Nanobody substitutions against a GIY-YIG domain-containing protein

Target, a GIY-YIG domain-containing protein from the PVC group: MYFVYILYCPETGLSYVGHTSHLILRYYEHRDGMSRWTRRMRSPFLVYWEHFESRSEAMRREKYFKHGCGFRVRGEIIQRFTVEWM

Starting nanobody, numbered sequentially along its chain: QVQLQESGGGLVQAGDSLRLSCAASGRTSSDDIMGWFRQAPGKEREFVAASLVTNEYADSVKGRFTISRNNAKNTVYLQMNSLKPEDTAVYYCVAYVVEKDPSGAYTLLGEYWGQGTQVTVSS

A model of the two together, with the target as the first chain:
Amino acid sequence: MYFVYILYCPETGLSYVGHTSHLILRYYEHRDGMSRWTRRMRSPFLVYWEHFESRSEAMRREKYFKHGCGFRVRGEIIQRFTVEWM
Amino acid sequence: QVQLQESGGGLVQAGDSLRLSCAASGRTSSDDIMGWFRQAPGKEREFVAASLVTNEYADSVKGRFTISRNNAKNTVYLQMNSLKPEDTAVYYCVAYVVEKDPSGAYTLLGEYWGQGTQVTVSS
């Protein structure tokens, strides 16, 4: 089982997309600053995820969110979170 | 709003077992993620276990602890076997309340924490 997830930090406006086989463990690794890529995100929130049976599906979905139309969808997800959270 | 109530903590000897319970009340569903974290004195809070589509465990507890869930009661359990002094900590229940869309994606609506229950393991 594989996950694609989006982290968002309201304080910095930074977001991150990744994939993992261990969603909650990975989320807390990011929050503890153990990941070089998300260390700048002082209080990241796990705002979105999907699960897939294959890693290749998860990787393809991750690439989708990083570029083009998927990047716009990612922004919409984050905007929805900020409205509902705040 | 969600409220979490932990129970089952206590003082035990090394090698003993304990079972923690966490009952959720308020707006919850079977799609929510529930889990356990712990914090020992002077240490950072660390992940222990989570109940979701595939249960997750920290390496330090794998094979000794088992997470289980009764969705009808909105309750998550942590069975802790072969306890060691290094398992001594305050154990916190967490719930990640979600919205599931028709495509099977999840959006976080809220993150809620219990007050914690003390587990102390003496040699």
């Amino acid at each position: 089982m594989y996950f694609v997830y989006i982290l968002y930090c309201p304080e910095t406006g930074l977001s991150y997309v990744g994939h993992t086989s261990h969603l909650i463990l990975r989320y807390y690794e990011h929050r503890d600053g153990m990941s070089r890529w998300t260390r700048r995100m002082r209080s990241p929130f796990l705002v979105y995820w999907e699960h897939f049976e294959s890693r290749s599906e998860a990787m393809r979905r991750e690439k989708y969110f990083k570029h083009g139309c998927g990047f716009r969808v990612r922004g919409e997800i984050i905007q929805r979170f900020t409205v509902e959270w705040m | 709003q969600v409220q979490l109530q932990e129970s089952g903590g206590g003082l035990v000897q090394a090698g003993d077992s304990l079972r923690l319970s966490c009952a959720a009340s308020g707006r919850t569903s079977s799609d929510d993620i529930m889990g356990w974290f712990r914090q020992a004195p002077g240490k950072e809070r660390e992940f222990v276990a989570a109940s979701l589509v595939t249960n997750e465990y920290a390496d330090s507890v794998k094979g000794r602890f088992t997470i289980s869930r009764n969705n009808a009661k909105n309750t998550v359990y942590l069975q802790m076997n072969s306890l060691k002094p290094e398992d001594t900590a305050v154990y916190y229940c967490v719930a990640y309340v979600v919205e599931k869309d028709p495509s099977g994606a999840y959006t976080l609506l809220g993150e809620y924490w219990g007050q914690g229950t003390q587990v102390t393991v003496s040699s």

None of these binders was made or assayed, so all structures and binding effects are predictions.

1. The first nanobody mutant combined Y96→V, Y106→W and T107→L in CDR3, and predicted binding was much weaker. W106 kept the backbone hydrogen bond to target W49, and L107 settled against target Y48 and R80. However, V96 no longer reached target Y27. Losing that aromatic contact may have been costly, though no substitution was isolated.

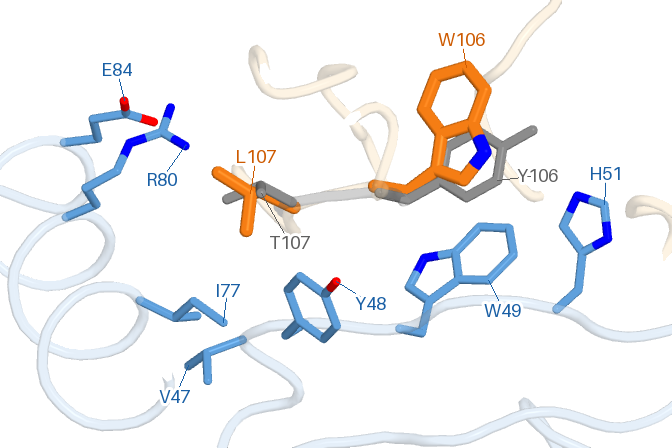
Y106→W and T107→L near target Y48, W49 and R80, with old side chains gray, new ones orange and target residues blue. Here and below, any dashes link polar atoms that lie close in one sampled model; the text follows the consensus of the predictions, so the two can differ.

2. V53→L with Y96→F left predicted affinity about the same, and neither was kept. In CDR2, residue 53 exchanged target M1 and F3 for H51. F96 preserved an aromatic ring against target Y27 and also reached I24 and Y28.

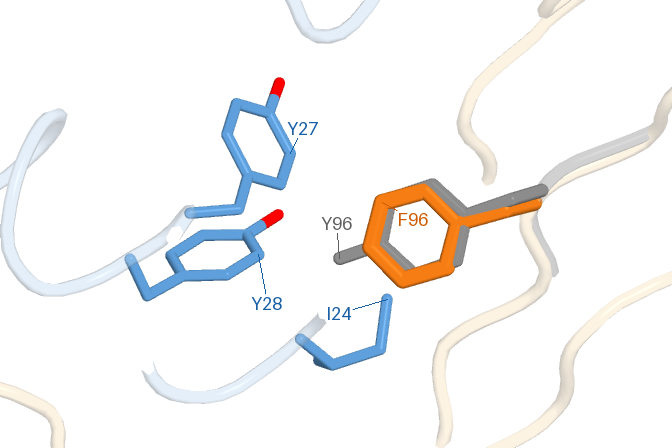
Y96→F beside target I24, Y27 and Y28.

3. Together, I33→L and L108→I were expected to reduce affinity. CDR1 residue 33 lost target W49, while CDR3 residue 108 traded target W85 for W49. Both substitutions only moved a side-chain branch, suggesting that shape mattered at one or both sites.

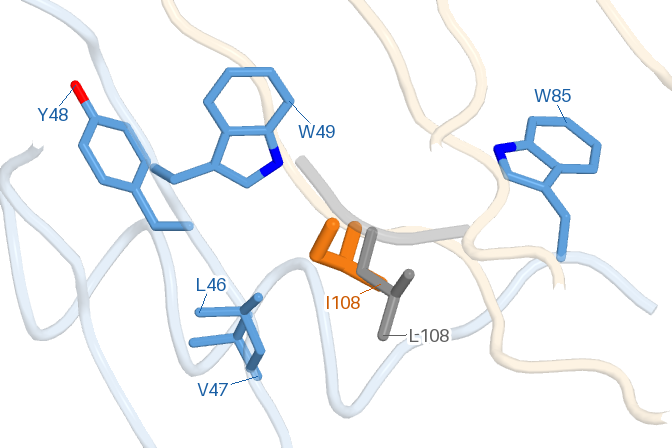
L108→I among target L46, V47, W49 and W85.

4. L108→M gave stronger predicted binding, and this mutant became the parent sequence. Methionine kept leucine's contacts with target L46 and V47, including the backbone hydrogen bond to V47, but lay against W49 instead of W85. Binder V53 also gained target H51. The flexible, unbranched chain may have fitted this hydrophobic patch more easily.

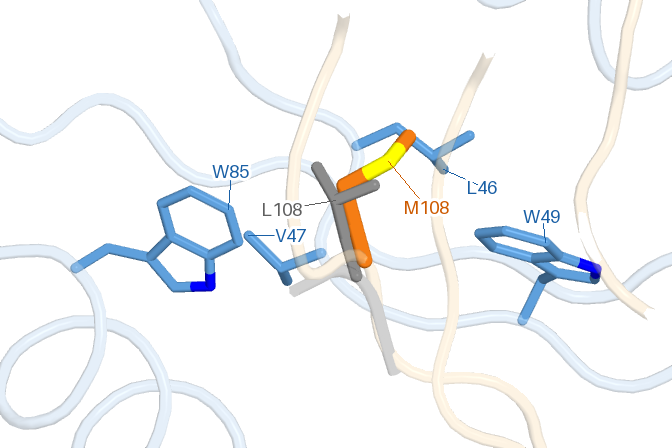
L108→M with target L46, V47, W49 and W85.

5. With E56→Q and Y106→N, predicted binding became much weaker. In CDR2, E56 had hydrogen-bonded to the target backbone at L23, I24 and L25, and glutamine lost the bond to L25. A carboxylate suits the exposed amides at the start of a helix, which may explain part of the decline. N106 still bonded to the backbone of target W49, but binder V98 and M108 lost touch with that residue.

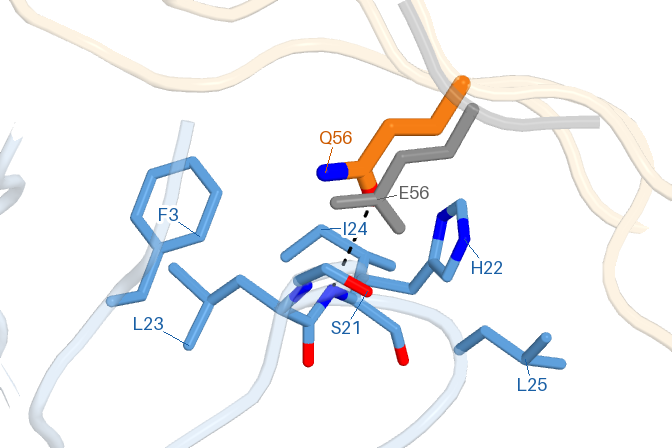
E56→Q near target H22, L23, I24 and L25.

6. The pair T54→N and V98→F was expected to reduce affinity. Binder residue 54 only grazed target M1 in either form, while the larger F98 kept target W49 and added L46. Binder M108 lost W49, so the new ring may have displaced a useful neighbour.

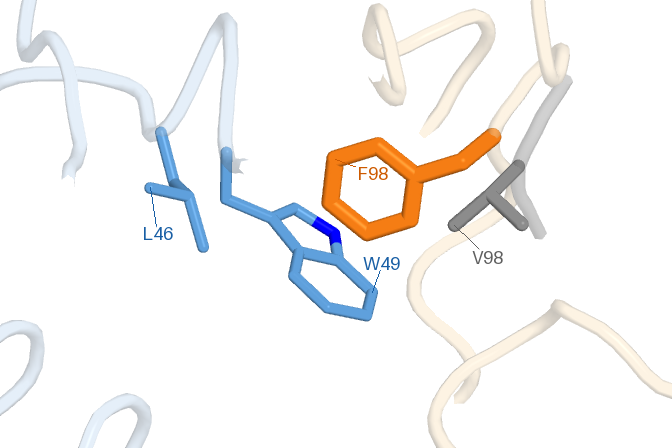
V98→F beside target L46 and W49.

7. Y96→F alone made no appreciable difference to predicted binding, and the parent sequence stood. The ring kept target I24 and Y27 and added Y28, so the tyrosine hydroxyl appeared dispensable.

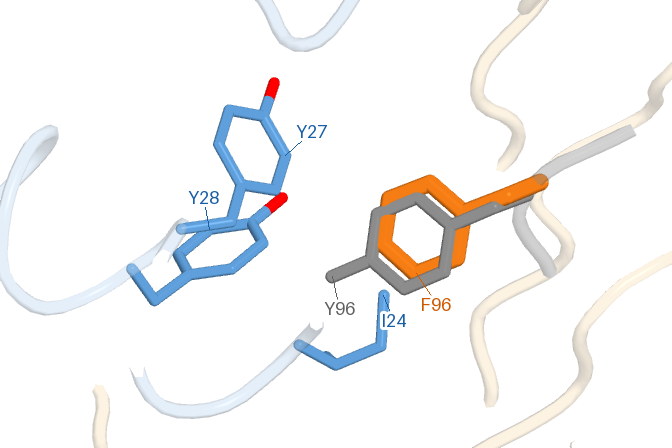
Y96→F with target I24, Y27 and Y28.

8. E111→V in CDR3 was expected to reduce affinity sharply. Glutamate had formed a hydrogen bond with target Y27 and a salt bridge with R31, whereas valine found no lasting partner. Binder Y96 also lost target Y27, and binder M108 lost its packing against target V47. In this background, the glutamate seemed to steady the surrounding interface.

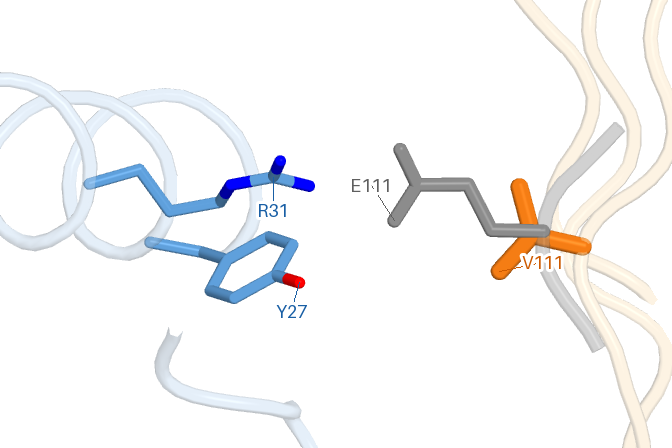
E111→V near target Y27 and R31.

9. T107→Y with the reversion M108→L was expected to enhance affinity, and the mutant became the parent sequence. Threonine had only brushed target V47 and Y48, but tyrosine spanned Y48 on the strand and I77 and R80 on a helix. L108 returned from target W49 to W85, and binder Y106 gained target H51. Only Y107 now differed from the starting nanobody, so it accounted for the gain over that design, probably by covering more surface.

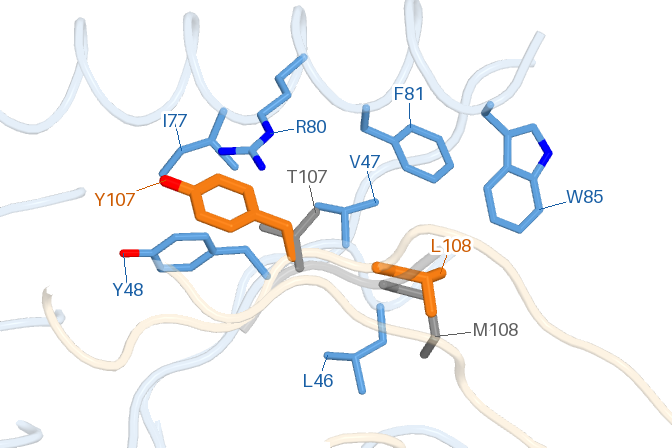
T107→Y and M108→L among target V47, Y48, I77, R80 and W85.

10. Predicted binding was far weaker after Y107→D and E111→V. The complex could not be modelled reliably, leaving the new contacts unknown. Plausibly, it suffered from losing both the ring against target Y48, I77 and R80 and the charge paired with target R31.

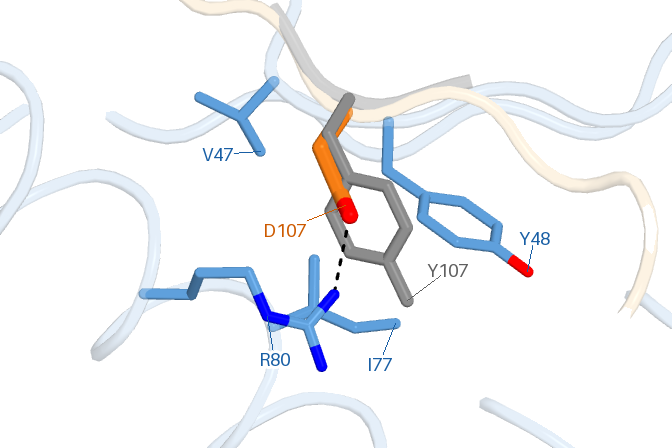
Y107→D with target V47, Y48, I77 and R80.

11. Combining Y96→F, P102→S and E111→V strengthened predicted binding, and all three entered the parent sequence. Residue 96 kept target Y27 and exchanged I24 for Y28, while residue 102 had no stable target contact before or after. V111 gave up the bonds to target Y27 and R31 and merely skimmed W85. These contacts did not explain the gain. Unlike Y96 in mutant 8, however, F96 stayed against Y27, which may have made valine tolerable.

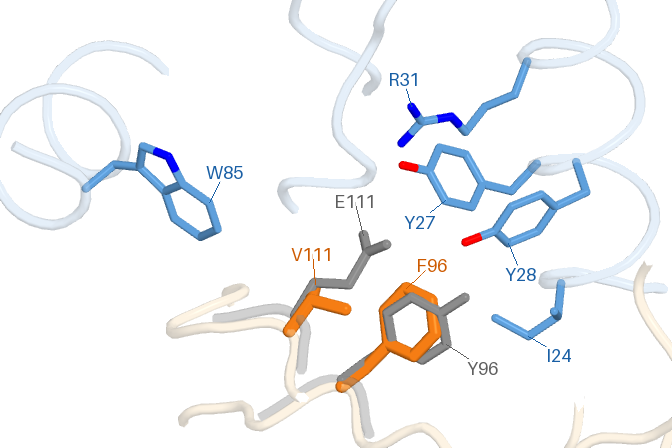
Y96→F and E111→V near target Y27, Y28, R31 and W85.

12. On its own, T54→N left predicted affinity essentially unchanged and was not retained. Both small polar side chains made only glancing contact with target M1, consistent with a peripheral position.

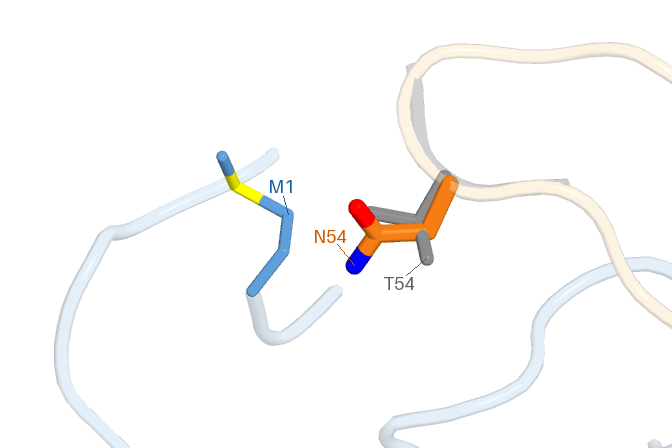
T54→N beside target M1.

13. G110→P weakened predicted binding greatly. Proline rested against target W85, which glycine had scarcely reached, but other CDR3 contacts disappeared: the salt bridge from E99 to target R80, the packing of Y107 against target I77, and the backbone hydrogen bond from L108 to target V47. Proline's constrained backbone probably distorted the loop.

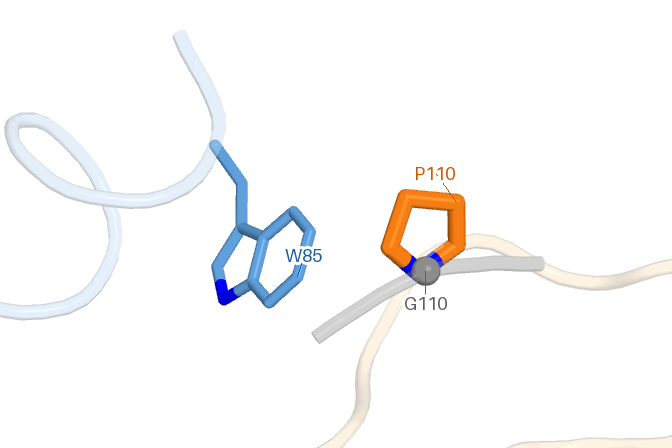
G110→P beside target W85.

14. A large reduction in affinity was expected from E56→F with G110→S. No dependable binding geometry emerged, and the two effects could not be separated. Phenylalanine cannot accept glutamate's hydrogen bonds from the backbone of target L23, I24 and L25, which offered one likely cause.

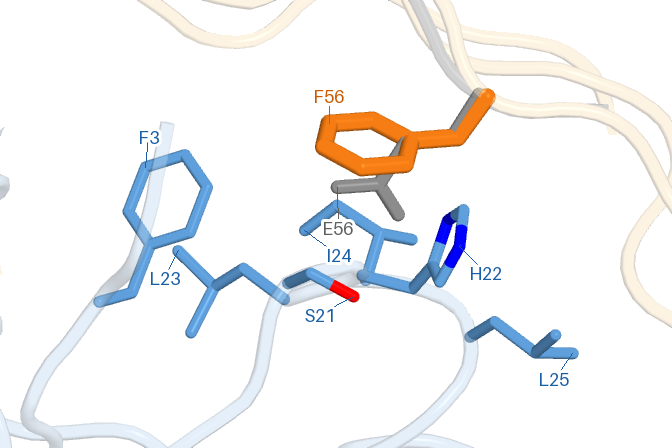
E56→F with target H22, L23, I24 and L25.

15. G110→W resulted in weaker predicted binding. Tryptophan made fuller contact with target W85 and no target contact was lost, so the interface gave no clear explanation. As with proline, the loop may have missed glycine's backbone freedom.

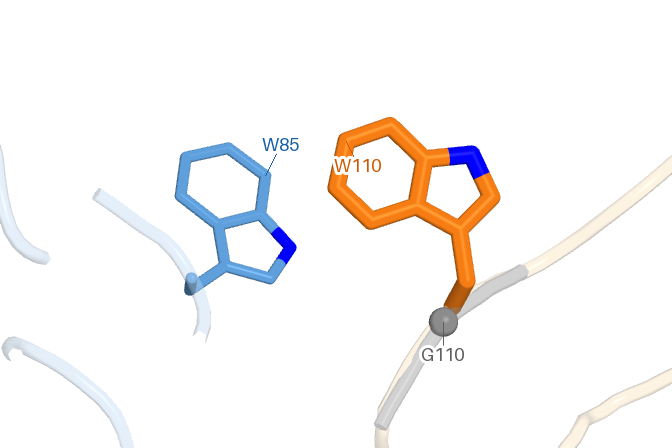
G110→W next to target W85.

16. A105→I was expected to reduce affinity substantially. The side chain kept target Y48 but swapped E50 for I77. Binder Y106 lost its backbone hydrogen bond to target W49, and binder F96 lost target Y27. The branched bulk may have pushed CDR3 away from the target strand.

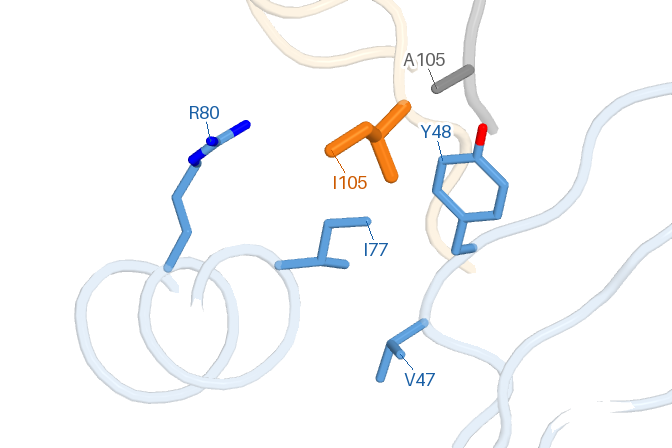
A105→I near target Y48, I77 and R80, with the old binder superimposed on the new pose.

Mutant 11 was the best design overall. It carried Y96→F, P102→S, T107→Y and E111→V, with a confidently modelled interface and much stronger predicted binding than the starting nanobody.

Final sequence: QVQLQESGGGLVQAGDSLRLSCAASGRTSSDDIMGWFRQAPGKEREFVAASLVTNEYADSVKGRFTISRNNAKNTVYLQMNSLKPEDTAVYYCVAFVVEKDSSGAYYLLGVYWGQGTQVTVSS

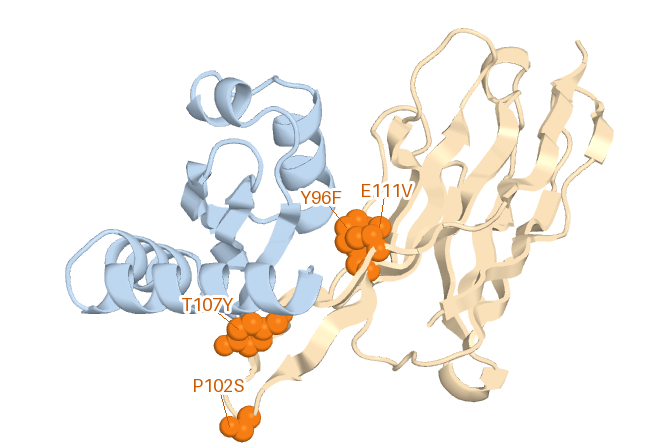
The whole final complex, with the target pale blue, the binder pale orange and side chains that differ from the start as orange spheres.

Overall, the predictions favored a CDR3 that paired with the target strand, through backbone hydrogen bonds from binder positions 106 and 108 to target W49 and V47. Around that pairing, they favored a small alanine at 105, tyrosine at 107 reaching target Y48, I77 and R80, leucine or methionine at 108, and glycine at 110. At the target helix spanning L23 to Y28, the better designs kept binder E56 against the backbone and an aromatic ring at binder position 96 against Y27, supported by the binder's hydrophobic I33, F37, F47, A50 and L52.

The predictions disfavored added bulk at binder position 105 and rigid or bulky residues at 110, even when these made new contacts. Removing the salt bridge at binder position 111 was costly alone and was favored only alongside F96 and S102 in the Y107 background.